# A nanobody against an Arcobacter CZB domain-containing protein

The target, a CZB domain-containing protein from an unclassified Arcobacter: MFTLNKLKLDHINFKDTNYKELDSKTIWQVKSEKECNLGKWIIEQETNNQKFTKTENWKHLKEVHFNVHNGVQNIINYNANGEVSQMLSTSLNIDKAISEVFWTIQKTKRENS

The starting nanobody, numbered sequentially rather than by an antibody scheme: DVQLVESGGGLVQAGGSLGLSCAASGTVDSRANMGWYRQAPGKQREMVATSQSSTFLIYADSAKGRFTISRDNAKNTVYLQMNSLKPEDTAVYYCNYNLPYGRNGNLNYWGQGTQVTVSS

Structure prediction before any mutation:
Amino acid sequence: MFTLNKLKLDHINFKDTNYKELDSKTIWQVKSEKECNLGKWIIEQETNNQKFTKTENWKHLKEVHFNVHNGVQNIINYNANGEVSQMLSTSLNIDKAISEVFWTIQKTKRENS
Amino acid sequence: DVQLVESGGGLVQAGGSLGLSCAASGTVDSRANMGWYRQAPGKQREMVATSQSSTFLIYADSAKGRFTISRDNAKNTVYLQMNSLKPEDTAVYYCNYNLPYGRNGNLNYWGQGTQVTVSS
């Protein structure tokens, strides 16, 4: 069972671990949103037919969670191609999406009480 | 393979508006980045706007406040609404499709381009 702070920290660490390798200027494939602990938990809740998985809040959680993983992949690709302006905008969006994952999970927890 | 077809270009007076569309066909992945680049005569191709998802939108400084990118994943189509057009916006506008998570690595496709001409 994951704590809310652990899940946020996991995605901050996901971002930082990949950013650490940006100096290589190479392209690698990041872990997908389905392969991380939050992703596995999301799949489990949907498989178990939990009623909170049928809400707009849940749809939003899946969207912002995907945006974190896809955004980090875009950073890697832009960096390898020298597209610095797109990296900056993407990085700001990633930070916003990580915060949204945290708040959306908190809302899901309150609704599942 | 992905094929891209742009439409909506043309001639418009300064201050006017144009809407561009780009329909993707073939093995389209909704997770792909789709966007618009432009190239004026004698200039390098430059990014105008990119949709990384329905909510992750990126604009060049020259486009901010005047252009709006939007996306319809059901139609595999990306749109560029261009308002308050200036003669400096005259260029060939190209649609781009880029899939960072492709089965064969990073996939990148371009459309044929559509001419936008803004007269004073």
């Amino acid at each position: 069972m994951f704590t809310l702070n652990k899940l946020k920290l996991d995605h901050i660490n996901f971002k930082d671990t990949n950013y650490k390798e940006l100096d290589s200027k190479t392209i690698w494939q990041v872990k997908s949103e389905k392969e991380c602990n939050l992703g596995k938990w999301i799949i489990e809740q949907e498989t178990n037919n939990q009623k909170f998985t049928k809400t707009e809040n849940w749809k939003h959680l899946k969207e912002v969670h995907f945006n974190v993983h896809n955004g980090v992949q875009n950073i890697i690709n832009y960096n390898a191609n020298g597209e610095v302006s797109q990296m900056l905008s993407t990085s700001l969006n990633i930070d916003k999406a990580i915060s949204e994952v945290f708040w959306t999970i908190q809302k899901t927890k309150r609704e599942n009480s | 393979d992905v094929q891209l077809v742009e439409s909506g270009g043309g001639l418009v007076q300064a201050g006017g508006s144009l809407g561009l569309s780009c329909a993707a066909s073939g093995t389209v992945d909704s997770r792909a980045n789709m966007g618009w680049y432009r190239q004026a005569p004698g200039k390098q191709r430059e990014m105008v706007a990119t949709s990384q998802s329905s909510t992750f939108l990126i604009y060049a400084d020259s486009a901010k406040g005047r252009f709006t990118i939007s996306r319809d994943n059901a139609k595999n189509t990306v749109y560029l609404q261009m308002n308050s057009l200036k003669p400096e916006d005259t260029a060939v506008y190209y649609c781009n499709y880029n899939l960072p998570y492709g089965r064969n690595g990073n996939l990148n496709y371009w459309g044929q381009g559509t001419q936008v001409t803004v007269s004073s």

The site was mostly helical and rich in polar side chains. The binder's CDR2 lay against target Asn67, Asn74, Tyr78, Thr90 and their neighbours, while CDR3 reached Gln73 and the loop at Gln29. All structures and outcomes here were predicted, not measured, so real binding may differ. Each mutant was built on the best design so far, called the reference.

## Q52M

This mutant scored below the reference. In CDR2, the binder's Gln52 had hydrogen-bonded to target Tyr78 and Thr90. Methionine has a similar reach but lacks the amide, which probably explains why no reliable pose emerged.

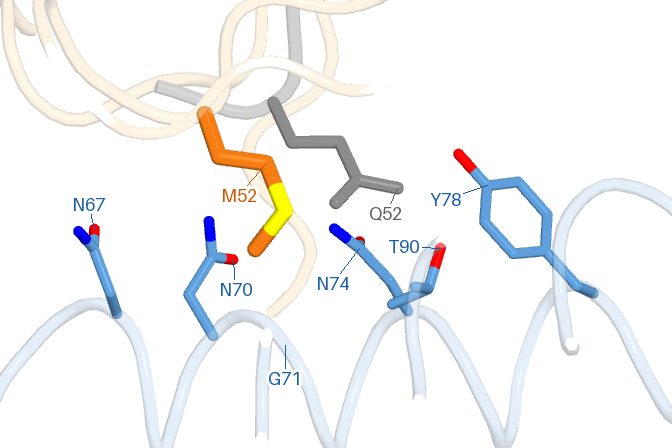
Q52M near target Asn74, Tyr78 and Thr90, with the old side chain gray, the new one orange and target residues blue. These views use one predicted model apiece and draw its polar contacts as dashes; the description keeps to bonds found in a majority of the models.

## T55S, F56L and N106V

Together these scored far below the reference, leaving the binder's position uncertain. Its Thr55 had hydrogen-bonded to target Asn67, and its Phe56 had rested against Asn67, Asn93, Ile94 and Ala97. Binder Asn106 had only grazed the target. Losing the ring was a plausible cause, though not an isolated one.

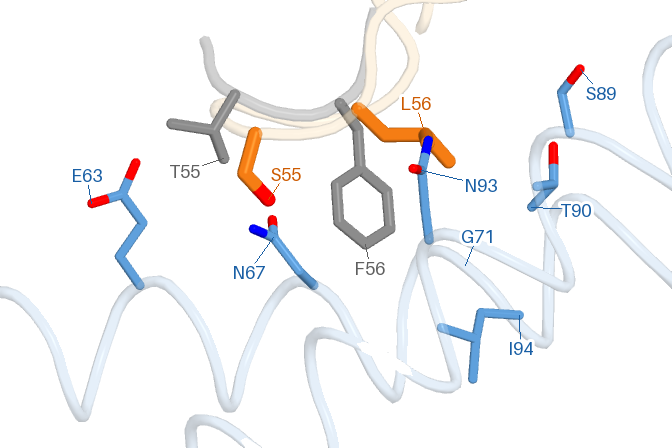
F56L and T55S on the reference pose, near target Glu63, Asn67 and Ile94.

## Q52P, S53T and Y101F

The mutant fell far below the reference and had no dependable pose. Proline removed the binder's Gln52 amide, threonine added a methyl where Ser53 had bonded to target Asn67, and phenylalanine took the hydroxyl from CDR3's Tyr101. Their effects could not be separated.

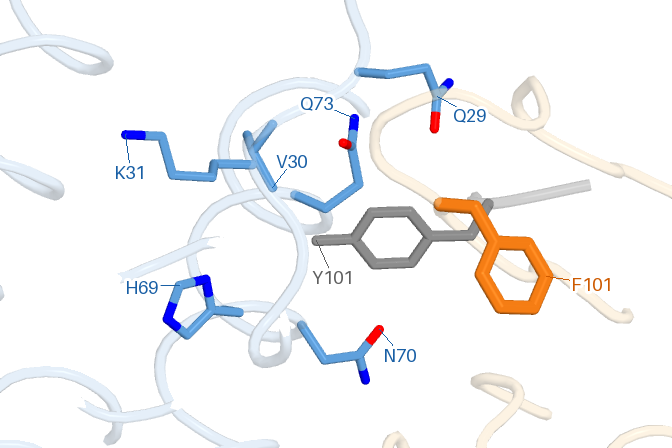
Y101F near target Gln29, Asn70 and Gln73.

## R31I, F56M and I58S

These mutations scored far below the reference. Binder Arg31, in CDR1, had leaned on target Phe66, and binder Ile58 on target Ser89. Shrinking both while replacing the Phe56 ring may have removed too much packing, and the model could not place the binder reliably.

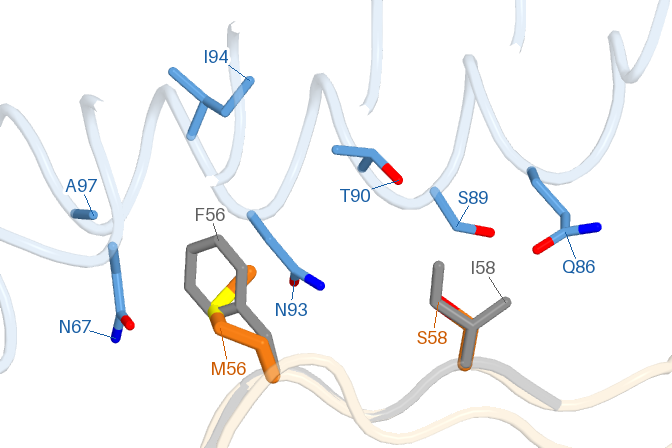
F56M and I58S on the reference pose, near target Ser89, Asn93 and Ile94.

## Q52D, T55L and F56T

This CDR2 mutant ended far below the reference, with no trustworthy pose. Aspartate shortened and charged the side chain facing target Tyr78 and Thr90, leucine lacked the hydroxyl for target Asn67, and threonine offered little of the ring's surface. Any of these could have mattered.

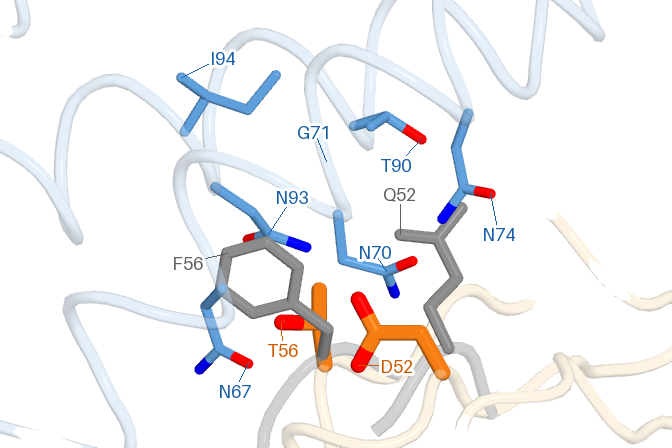
F56T and Q52D on the reference pose, near target Asn67, Asn74 and Ile94.

## N33W, L57N and I58Q

The combination scored far below the reference and yielded no clear pose. Bulky tryptophan replaced binder Asn33, which had hydrogen-bonded to target Asn74. Two hydrophobic CDR2 residues near target Asn93 and Ser89 also turned polar, so no single cause stood out.

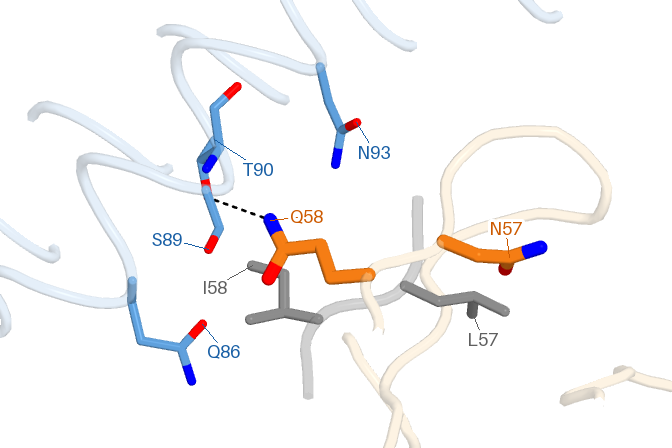
I58Q and L57N near target Gln86, Ser89 and Asn93.

## G105P

Proline scored above the reference and was carried forward. The CDR3 glycine had made no lasting contact, and Pro105 only brushed target Gln29 and Asn77. The gains lay elsewhere: binder Arg31 formed a salt bridge with target Glu33, while binder Tyr101 hydrogen-bonded to Glu33 and met Ser32. Proline restricts the backbone, so it may have steadied the loop.

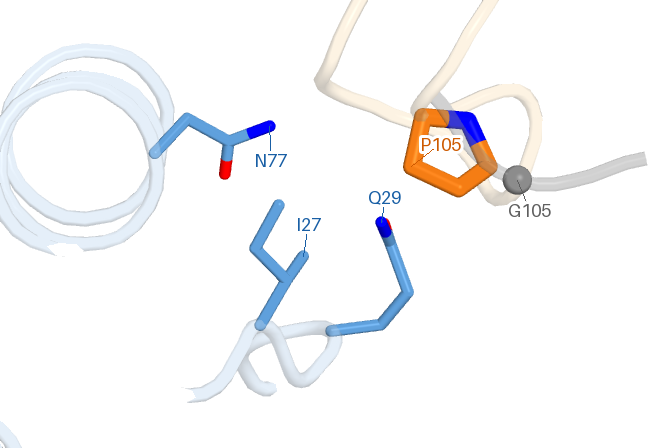
G105P near target Ile27, Gln29 and Asn77.

## R31H, I58Y and P105Y

The mutant landed far below the new reference, its placement unresolved. Histidine, shorter and mostly neutral, was a poor substitute in the salt bridge to target Glu33. Tyrosines also added bulk beside target Ser89 and displaced the loop's new proline, so the blame remained shared.

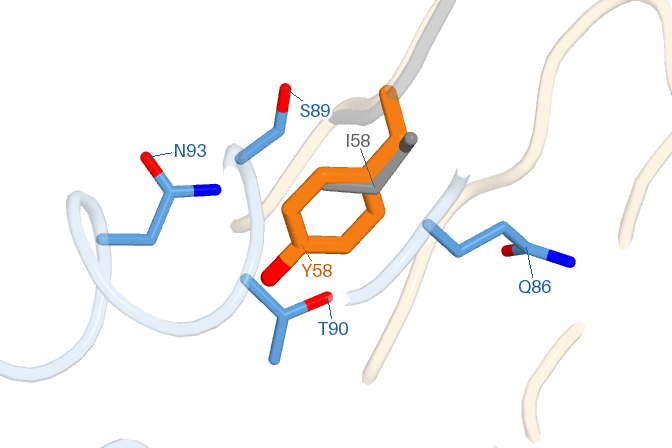
I58Y on the reference pose, near target Gln86, Ser89 and Asn93.

## F56I

On its own, this mutation scored far below the reference and left no convincing pose. Binder Phe56 had covered target Asn67, Asn93 and Ala97. Isoleucine is also hydrophobic, so the patch seemed to need a broad, flat ring, consistent with the earlier leucine, methionine and threonine mutants.

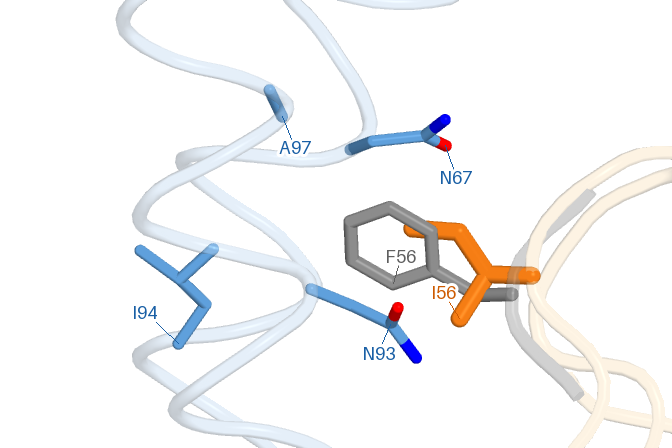
F56I near target Asn67, Asn93, Ile94 and Ala97.

## R103K

Lysine scored above the reference and was kept. Binder Arg103 had formed a salt bridge with target Glu35 and a backbone hydrogen bond to Gln29, whereas Lys103 held no persistent contact. The binder also lost its Arg31 and Tyr101 links to target Glu33.

In exchange, the binder's Pro100 backbone bonded to target Asn77, its Pro105 settled against Ile27, and its Asn106 bonded to Asn81. CDR3 had apparently shifted, but the contacts did not show why the trade paid off.

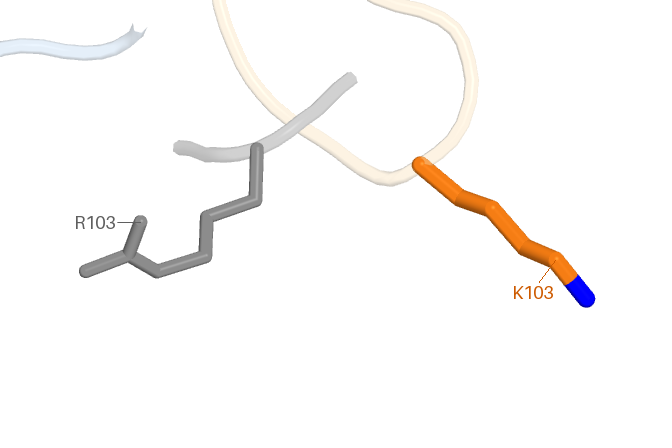
R103K with the two binders superimposed and no target residue near enough to draw.

## Y101Q

Glutamine put the design far below the reference, without a credible pose. Binder Tyr101 had lain against target Asn70 and Gln73 and hydrogen-bonded to the His69 backbone. A flexible amide probably could not supply both that packing surface and a well-placed polar tip.

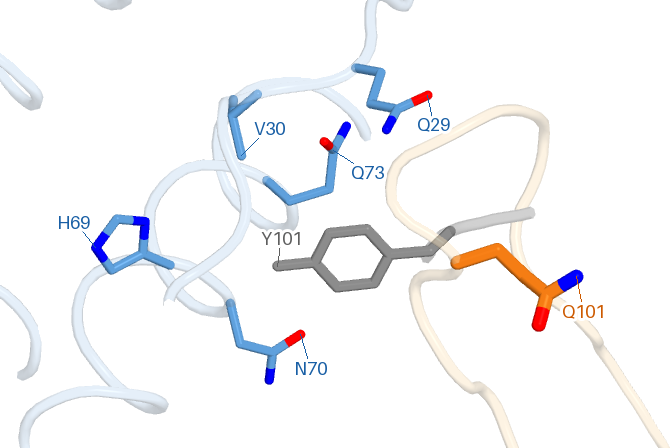
Y101Q near target His69, Asn70 and Gln73.

## I58R

This mutant scored far below the reference, and its pose was uncertain. Binder Ile58 had fitted against target Gln86 and Ser89. A long, charged side chain presumably suited that neutral surface less well than a compact hydrophobic one, in keeping with the serine, glutamine and tyrosine combinations.

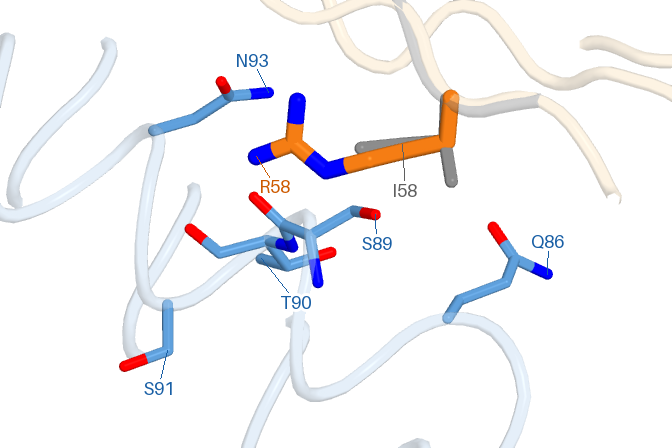
I58R on the reference pose, near target Gln86, Ser89 and Thr90.

## Q52G

Removing the side chain left the mutant far below the reference, with no reliable placement. Glycine could not make the binder's hydrogen bonds to target Tyr78 and Thr90, and may have loosened CDR2. Together with Q52M, this suggested that both reach and polarity mattered.

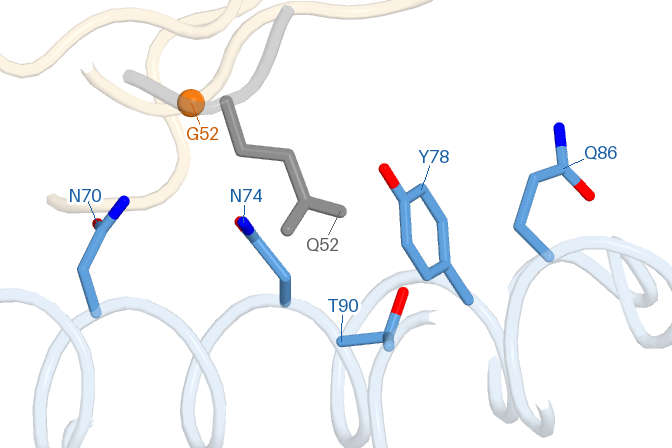
Q52G near target Asn74, Tyr78 and Thr90.

## S53Q, F56L and P100L

The trio scored far below the reference and gave no settled pose. Glutamine enlarged binder Ser53 beside target Asn67, and leucine altered the CDR3 position whose backbone had bonded to target Asn77. Given F56I, losing the ring might have been enough alone.

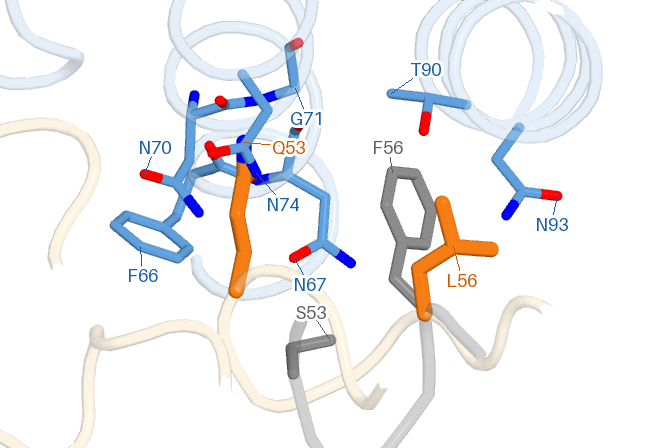
F56L and S53Q on the reference pose, near target Asn67, Asn70 and Asn93.

## D29S, P100S and N104R

These came out above the reference, and all were retained. Binder Pro100 had reached target Asn77 through its backbone; Ser100 hydrogen-bonded to Asn77 and added a backbone bond to Gln29. Binder positions 29 and 104 had no sustained target contact before or after.

Binder Arg31 regained its salt bridge to target Glu33, and binder Tyr101 met Val30 and Ser32. The binder's Tyr37 and Thr50 lost hydrogen bonds to target Gln86, and its Pro105 left Ile27. Serine's hydroxyl offered a plausible explanation for the gain, but it was never tested alone.

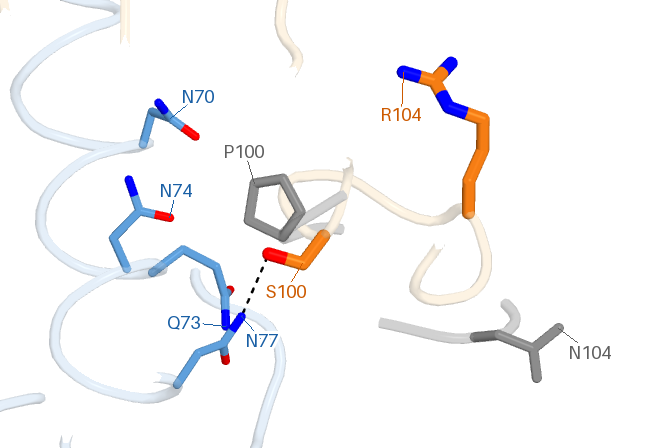
P100S and N104R near target Gln73, Asn74 and Asn77.

## L57V

Valine scored about level with the reference, which stayed unchanged. Binder residue 57 hydrogen-bonded to target Asn93 through its backbone in both designs, which probably explains why a smaller hydrophobic side chain was tolerated.

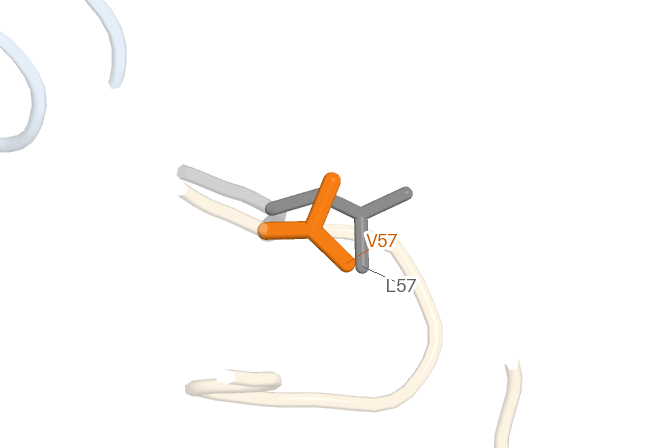
L57V, with no target residue near enough to draw.

## L57A, Y59R and S100A

This mutant scored far below the reference and lacked a dependable pose. Alanine removed the binder's Ser100 hydroxyl beside target Asn77. In CDR2, Leu57 was trimmed, and arginine replaced a Tyr59 that had only skimmed target Ser89. Their separate contributions remained unknown.

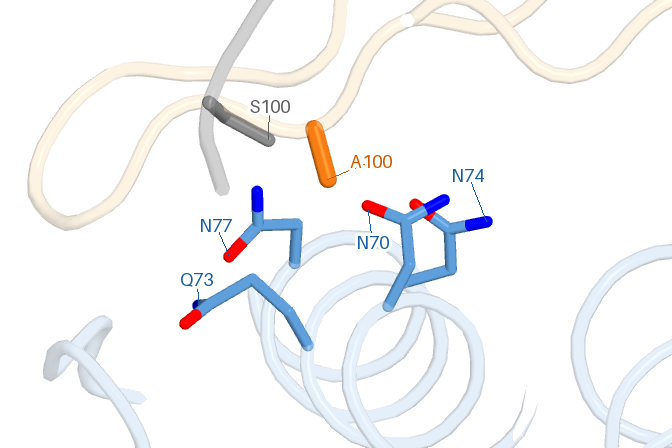
S100A near target Gln73, Asn74 and Asn77.

## What the predictions favored

The best design carried D29S, P100S, R103K, N104R and G105P. It scored far above the start, with a moderately confident predicted interface.

Its sequence: DVQLVESGGGLVQAGGSLGLSCAASGTVSSRANMGWYRQAPGKQREMVATSQSSTFLIYADSAKGRFTISRDNAKNTVYLQMNSLKPEDTAVYYCNYNLSYGKRPNLNYWGQGTQVTVSS

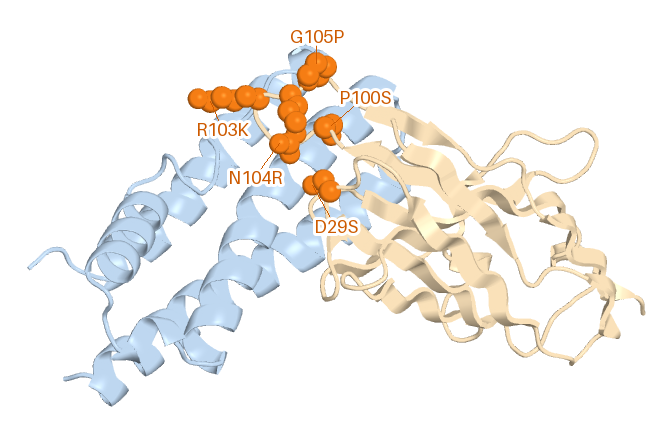
The final complex, with the target pale blue, the binder pale orange and the side chains that differ from the start as orange spheres.

The predictions favored a binder with Gln52's amide reaching target Tyr78 and Thr90, Phe56's ring over Asn67, Asn93, Ile94 and Ala97, and a compact, hydrophobic Ile58 against Gln86 and Ser89. They also favored Tyr101, spanning from the target's Glu33 loop to Asn70 and Gln73. Single mutations supported each of these choices.

Less directly, they favored small hydroxyl side chains at binder positions 53 to 55 for target Glu63 and Asn67, Asn33 for target Asn74, Arg31 for target Glu33, and Ser100 for target Asn77. The room for improvement lay mainly in CDR3, notably proline at 105 and lysine at 103. The changes to avoid were stripping the amide from 52, removing the ring from 56 or 101, and placing a long, charged side chain at 58.